The target is a flavodoxin-like domain-containing protein from Planctomycetota.

Target sequence: MKTGVIVLAHGSKVKSGNEGLFKVAEMLRAMGKWDMVDPCFLQLAQPRFTDVVKNTVEKGVKRIVVMPLLLFSGNHVIKDIPDEIEGEKKKYPEVEFFYASSLGADERIAQIAADRIDEAMNY

Starting nanobody, numbered sequentially along the chain: QVQLQESGGGLVQPGGSLRLSCAASGSISSINTMGWYRQPPGKQREWVATISSGGYTPYADSVKGRFAISRDNAKNTVYLQMNDLKPEDTAVYYCNAYAGYTESWGQGTQVTVSS

The two are predicted to dock like this:
């Protein structure tokens, strides 16, 4: 059974604000763990969530994991993304959709922050 | 406001190639992502390829390895090189751009792949 990962961000009107999603999607793809890994945005940038779901389903994927590349569970995590997923479930009833947790509080996130703090002080 | 103008569509035989162009004008400094969608006969518009401001180029799986998106910043133009064309690539191809909060579409260019 093929598994597709859709890595999702808000989308930003600021050019540089969207590039991180593309880069992280490439890093996840390079791990070689899933059959497809593709980026998308809820708003303000392409590709959009519905674009990427259609592409994934047309490749014959029957299991989709939606991975919100968000630190915390704001309104998008709790309401907007689940609403979008429910819409796609109705379109594609034979596809299993899974919704991963946001990144959240994690020791690895704290270590990244520590590194950035040290870099700001020129350690 | 961004205006988009496509060109380069036409009739081509299976296995052939075409290059589409999308010239952007107007308030282009705020352009974020640009890309291509297509609408096959009797079907909904579908995403084909994107180019980000940083040069990342995701593709729909149906076109991977055959299509290449690129950008010429001096000309404010995005290209779609389409190789090994198949009848199922027949569609109206639309350029799309996000700039700030605004999404802009071109008028479309017809690509027909037929023997």
């Amino acid at each position: 059974m093929k598994t597709g990962v859709i890595v999702l961000a808000h989308g930003s009107k600021v050019k540089s604000g969207n590039e991180g999603l593309f880069k992280v999607a490439e890093m996840l793809r390079a791990m070689g763990k899933w059959d497809m890994v593709d980026p998308c945005f809820l708003q303000l940038a392409q590709p959009r969530f519905t674009d990427v779901v259609k592409n994934t389903v047309e490749k014959g994927v029957k299991r989709i994991v939606v991975m919100p590349l968000l630190l915390f569970s704001g309104n998008h995590v709790i309401k907007d993304i689940p609403d979008e997923i429910e819409g796609e479930k109705k379109k594609y009833p034979e596809v299993e959709f899974f919704y991963a947790s946001s990144l959240g509080a994690d020791e690895r996130i704290a270590q990244i922050a520590a590194d950035r703090i040290d870099e700001a002080m020129n350690y | 406001q961004v205006q988009l103008q496509e060109s380069g569509g036409g009739l081509v035989q299976p296995g052939g190639s075409l290059r589409l162009s999308c010239a952007a004008s107007g308030s282009i400094s705020s352009i974020n992502t640009m890309g291509w969608y297509r609408q096959p006969p009797g079907k909904q518009r579908e995403w084909v390829a994107t180019i980000s401001s940083g040069g990342y180029t995701p593709y729909a799986d149906s076109v991977k390895g055959r299509f290449a998106i690129s950008r010429d910043n001096a000309k404010n133009t995005v290209y779609l090189q389409m190789n090994d064309l198949k009848p199922e690539d027949t569609a109206v191809y639309y350029c799309n751009a996000y700039a700030g909060y605004t999404e802009s579409w071109g008028q479309g260019t017809q690509v027909t792949v037929s023997s």

Every structure and every effect on binding described here comes from computation, not measurement.

## Candidate 1

Is there any binding benefit from T33D+G35H?

Result: None. It is a large predicted liability. In the starting nanobody, our template, CDR1's Thr33 hydrogen-bonds to the backbone of target Gln46, while Gly35 only grazes that residue. The candidate has no reliable modelled pose, so a new charge or added bulk near Gln46 is only a possible cause.

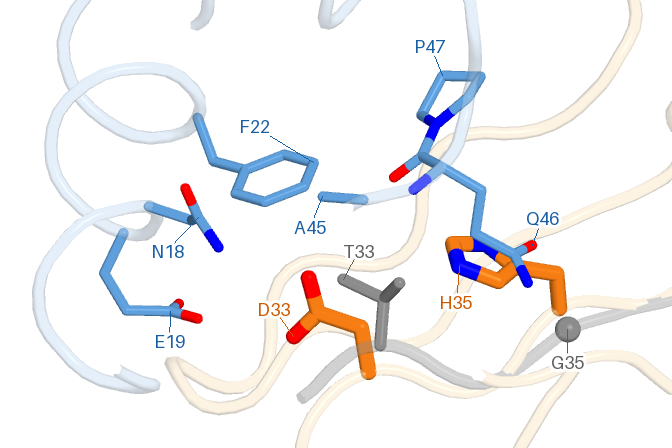
T33D+G35H laid onto the template's pose near target Phe22, Gln46 and Pro47, with old side chains gray, new ones orange and target residues blue. Dashes in these pictures mark polar contacts in a single prediction; some don't hold up in repeat predictions, and the text doesn't count them.

## Candidate 2

Hypothetically, would T33Q+Y98I+Y101W make this binder worse or better at binding?

Result: Far worse, by prediction. Besides Thr33, it replaces two CDR3 residues: Tyr98, lying against target Leu44, Ala45 and Gln46, and Tyr101, against target Lys13 and Leu44. All three normally reach the same target loop, but without a trustworthy pose we cannot divide the blame.

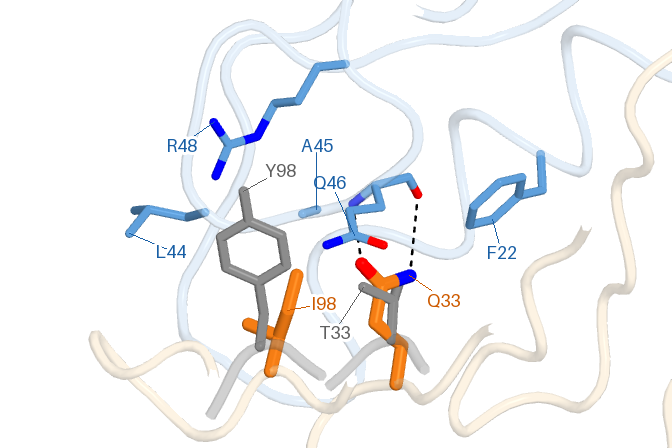
Y98I and T33Q with target Phe22, Leu44, Ala45, Gln46 and Arg48.

## Candidate 3

N32H+Y56K: keep or toss, binding-wise?

Result: Toss; predicted binding worsens sharply. The template's Asn32 hydrogen-bonds to target Asn18 and the backbones of Ser12 and Leu44. Its CDR2 Tyr56 covers target Phe22, Lys23 and Glu26 on a helix. Histidine may fit poorly, or lysine may be a weak substitute for the ring; no dependable pose emerges to tell us.

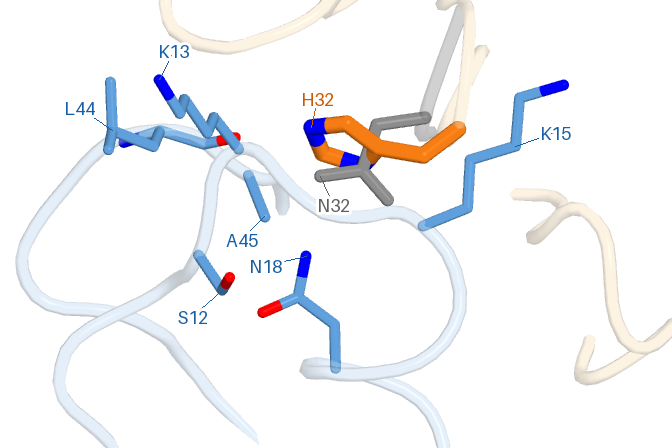
N32H laid onto the template's pose near target Ser12, Lys15, Asn18 and Leu44.

## Candidate 4

Does Y98F weaken or strengthen the predicted association with the target?

Result: It does neither. The binder's Phe98 loses the hydrogen bond to target Arg48 but still rests on Leu44, Ala45 and Gln46. The ring, it seems, matters more than the hydroxyl. The template stays.

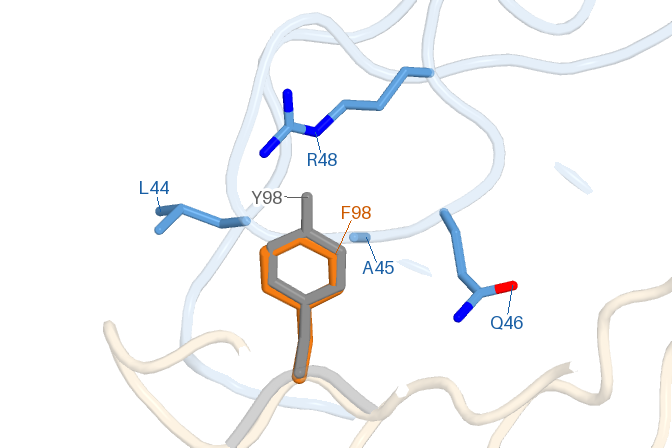
Y98F with target Leu44, Ala45, Gln46 and Arg48.

## Candidate 5

Does N32D+Y98F+Y101K leave predicted binding unchanged?

Result: No, it goes up, and this becomes the template. The binder's Asp32 keeps the bond to target Asn18 and trades the backbone bonds to Ser12 and Leu44 for one to Ser16. Its negative charge may suit neighbouring target Lys15, although Glu19 is also close.

The binder's Lys101 still touches target Lys13, now like charge against like, but loses the hydrogen bond and the Leu44 contact. Elsewhere, binder Ser53 leaves target Lys15 and bonds to Ser16. Y98F was neutral alone, so the gain probably involves the other edits.

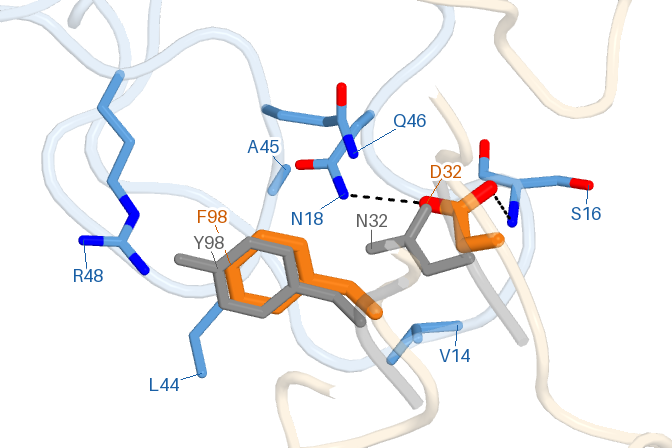
N32D and Y98F with target Ser16, Asn18, Leu44, Gln46 and Arg48.

## Candidate 6

If we make G54M, do we lose affinity?

Result: No, predicted affinity holds. This CDR2 position bonds to target Glu19 through its backbone, which methionine preserves. The new side chain also leans on Glu19, to no evident benefit, so the template keeps glycine.

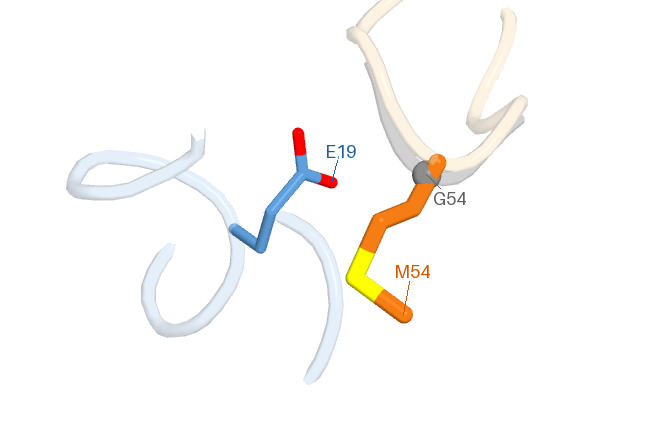
G54M beside target Glu19.

## Candidate 7

Does P58Y bring any binding benefit?

Result: Yes, a predicted benefit, and it enters the template. Like proline, CDR2's Tyr58 sits against target Phe22 and Pro39, but its hydroxyl also reaches Glu26, a plausible source of the gain. Elsewhere, binder Ile31 gains a backbone bond to target Lys15, while binder Asp32 loses its bond to target Ser16.

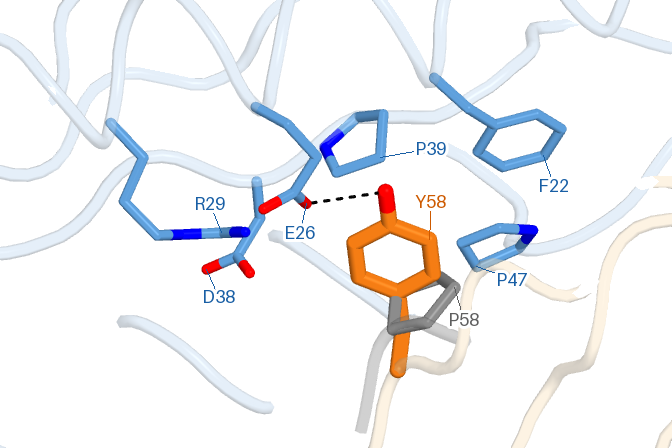
P58Y with target Phe22, Glu26 and Pro39.

## Candidate 8

Would T50L+S53Q+K101R, hypothetically, make binding worse or better?

Result: Much worse in the prediction, with no credible pose. In the template's CDR2, Thr50 hydrogen-bonds to target Gln46 and touches Pro47, while Ser53 bonds to target Glu19. Leucine cannot make the former bond, and glutamine may be too long for the latter. Arginine keeps the charge facing target Lys13. None is tested separately.

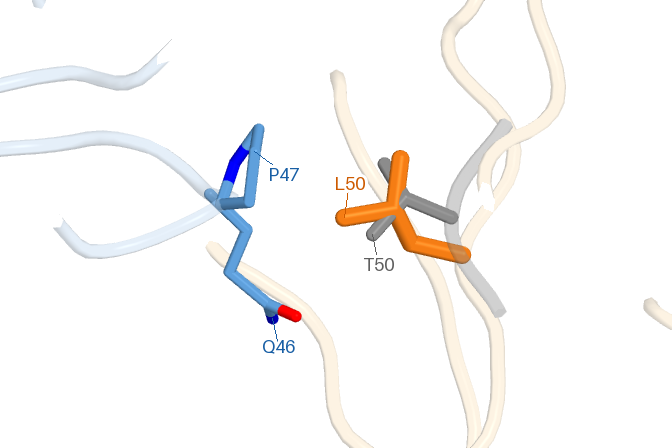
T50L beside target Gln46 and Pro47.

## Candidate 9

For binding, do we keep or toss T33S+Y56L?

Result: Toss; modelled binding falls steeply. The binder's Ser33 keeps the backbone bond to target Gln46 but no longer nestles against it, and binder Phe98 loses its Gln46 contact too. Leu56 reaches target Phe22 and Glu26 but misses Glu19 and Lys23, which tyrosine covers. Both edits shrink side chains, suggesting a cost in lost packing.

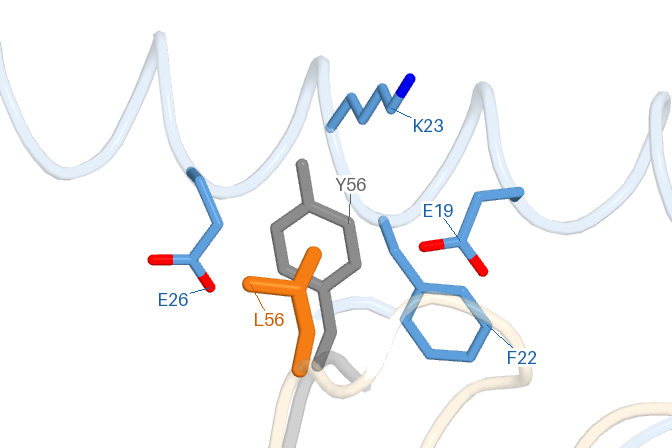
Y56L with target Glu19, Phe22, Lys23 and Glu26.

## Candidate 10

Does D32G+T50G weaken or strengthen the association?

Result: It weakens it greatly, as computed, leaving the pose uncertain. Glycine removes the binder side chains that bond to target Asn18 and Gln46, along with their packing on Lys15 and Pro47. It may also loosen the binder's backbone.

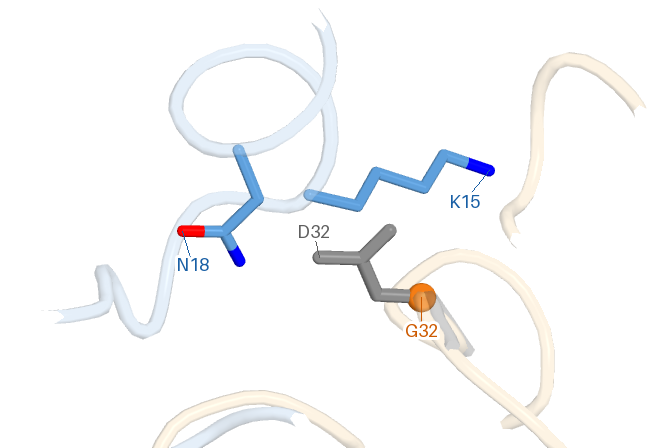
D32G beside target Lys15 and Asn18.

## Candidate 11

Is binding unchanged by G54S+G55Y?

Result: No, predicted binding goes down. The binder's Ser54 still bonds to target Glu19, but Tyr55 finds no lasting partner, and binder Ser52 loses its own Glu19 bond. Since position 54 tolerated methionine, losing Gly55 may be what disturbs this CDR2 turn.

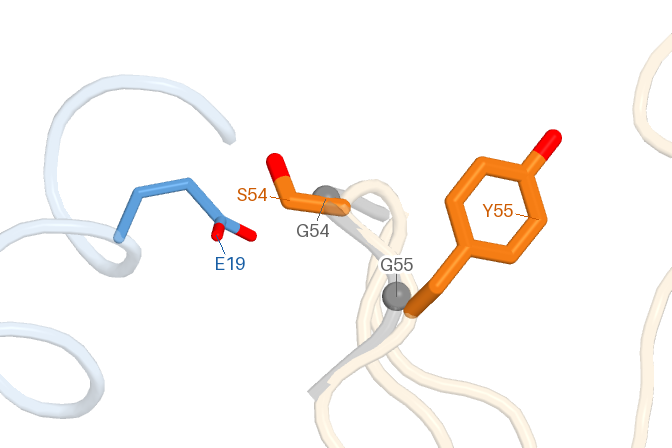
G54S+G55Y beside target Glu19.

## Candidate 12

If we make I28V+S53D, does affinity fall?

Result: No, we gain predicted affinity, and both edits join the template. Where binder Ser53 bonded only to target Glu19, Asp53 forms a salt bridge with Lys15, bonds to Ser16 and holds Glu19 through its own backbone. Binder Asp32 regains its Ser16 bond, while binder Ser29 loses its bond to Lys15.

CDR1 position 28 makes no steady contact either way. Charge pairing by Asp53 is therefore the likelier explanation, though it is not isolated.

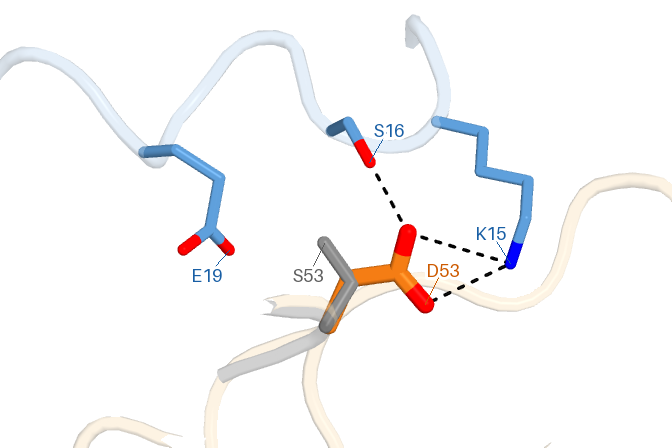
S53D with target Lys15, Ser16 and Glu19.

## Candidate 13

Any binding benefit from T102S?

Result: No predicted benefit, no harm. Neither threonine nor serine at this CDR3 position engages the target consistently, so the lost methyl group probably matters little. The template keeps Thr102.

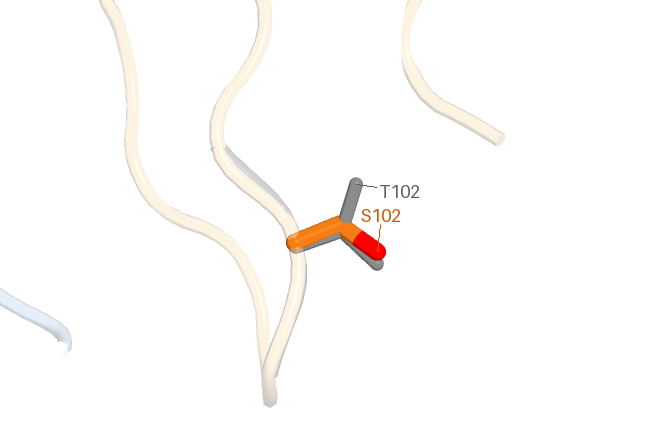
T102S, with no target residue near enough to draw.

## Candidate 14

Suppose we make Y58F: is binding worse or better?

Result: Worse, the prediction says. The binder's Phe58 still lies against target Phe22 and Pro39 but cannot hydrogen-bond to Glu26. Only the hydroxyl is removed, so this is good evidence that it contributes here, unlike at position 98. Tyr58 stays.

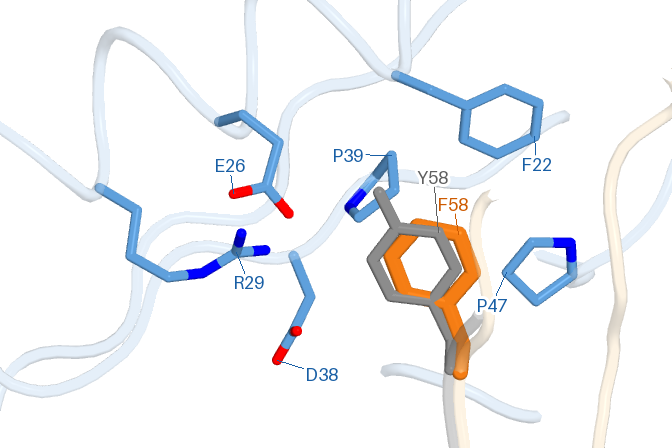
Y58F with target Phe22, Glu26 and Pro39.

## Candidate 15

Y56R+K101H: keep or toss?

Result: Toss; binding is predicted to worsen. The binder's Arg56 retains tyrosine's contacts and adds a salt bridge to target Glu26, but brings positive charge near Lys23. His101 adds a hydrogen bond to target Lys13. Those new bonds do not explain a decline; repulsion or the loss of the tyrosine ring might.

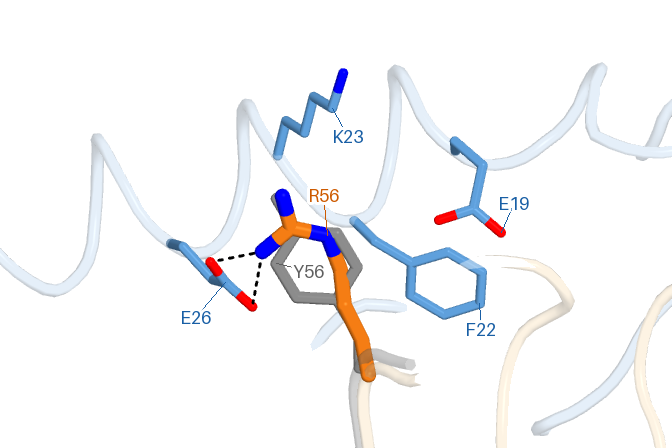
Y56R with target Phe22, Lys23 and Glu26.

## Candidate 16

Does I31E+F98M+K101E weaken or strengthen the association?

Result: It is predicted to weaken it severely. Binder Ile31 and Lys101 contact target Lys15 and Lys13, so glutamates look attractive on charge alone. Yet methionine also replaces the binder's ring against target Leu44, Ala45 and Gln46. No convincing pose forms, and the cause stays open.

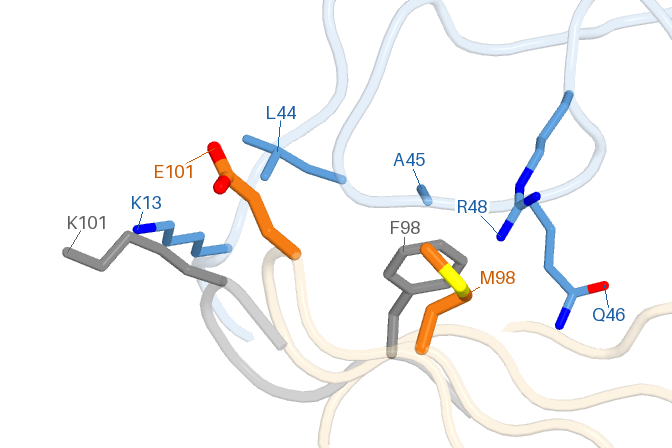
F98M and K101E with target Lys13, Leu44, Ala45 and Gln46.

## Candidate 17

Does F98Y leave binding unchanged?

Result: Yes, essentially unchanged in the prediction. The binder's Tyr98 restores the hydrogen bond to target Arg48 with the same packing. As in candidate 4, the hydroxyl appears dispensable, and the template keeps Phe98.

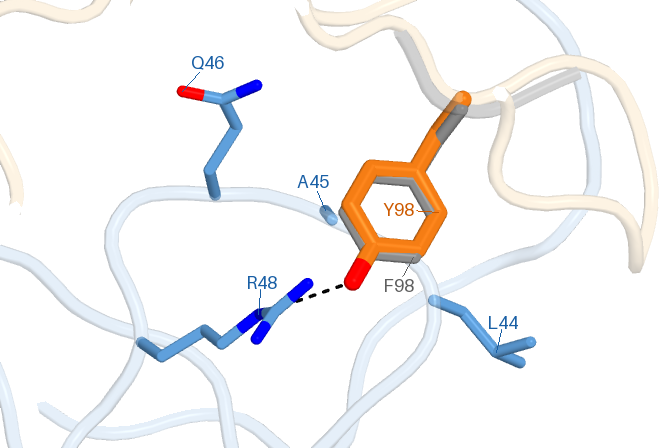
F98Y with target Leu44, Ala45, Gln46 and Arg48.

## What this target wants

The best design is candidate 12, carrying I28V+N32D+S53D+P58Y+Y98F+Y101K. It has a confidently modelled interface and is predicted to bind far better than the starting nanobody.

Final sequence: QVQLQESGGGLVQPGGSLRLSCAASGSVSSIDTMGWYRQPPGKQREWVATISDGGYTYYADSVKGRFAISRDNAKNTVYLQMNDLKPEDTAVYYCNAFAGKTESWGQGTQVTVSS

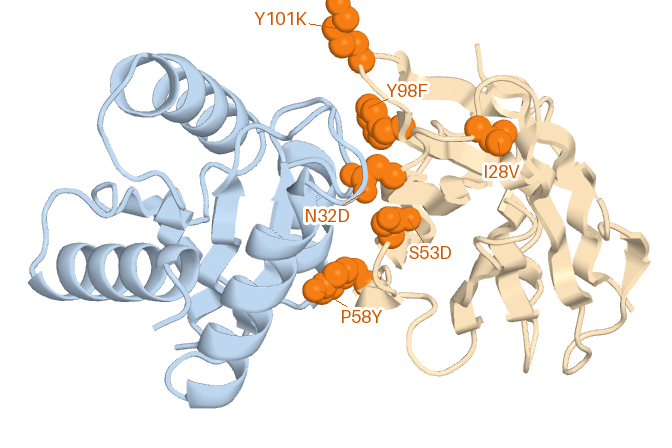
The final complex, with the target pale blue, the binder pale orange and side chains that differ from the start as orange spheres.

The predictions favor short acidic side chains at binder positions 32 and 53, around target Lys15 and Ser16, though each arrived with other edits. Along the target helix bearing Phe22, they favor tyrosines at binder positions 56 and 58. The clearest single lesson is Tyr58's hydroxyl reaching target Glu26.

Against the target loop from Leu44 to Pro47, the favored designs keep small polar threonines at binder positions 33 and 50, Asn96, and either phenylalanine or tyrosine at 98. Framework Tyr37 and Trp47 add contacts around target Asp51, but go untested. Binder positions 54 and 102 tolerate the single edits tried.

The predictions discourage combinations that replace either threonine, Tyr56, Gly55 or the ring at 98, although individual blame remains uncertain. They also caution against assuming that an extra hydrogen bond or salt bridge will improve binding.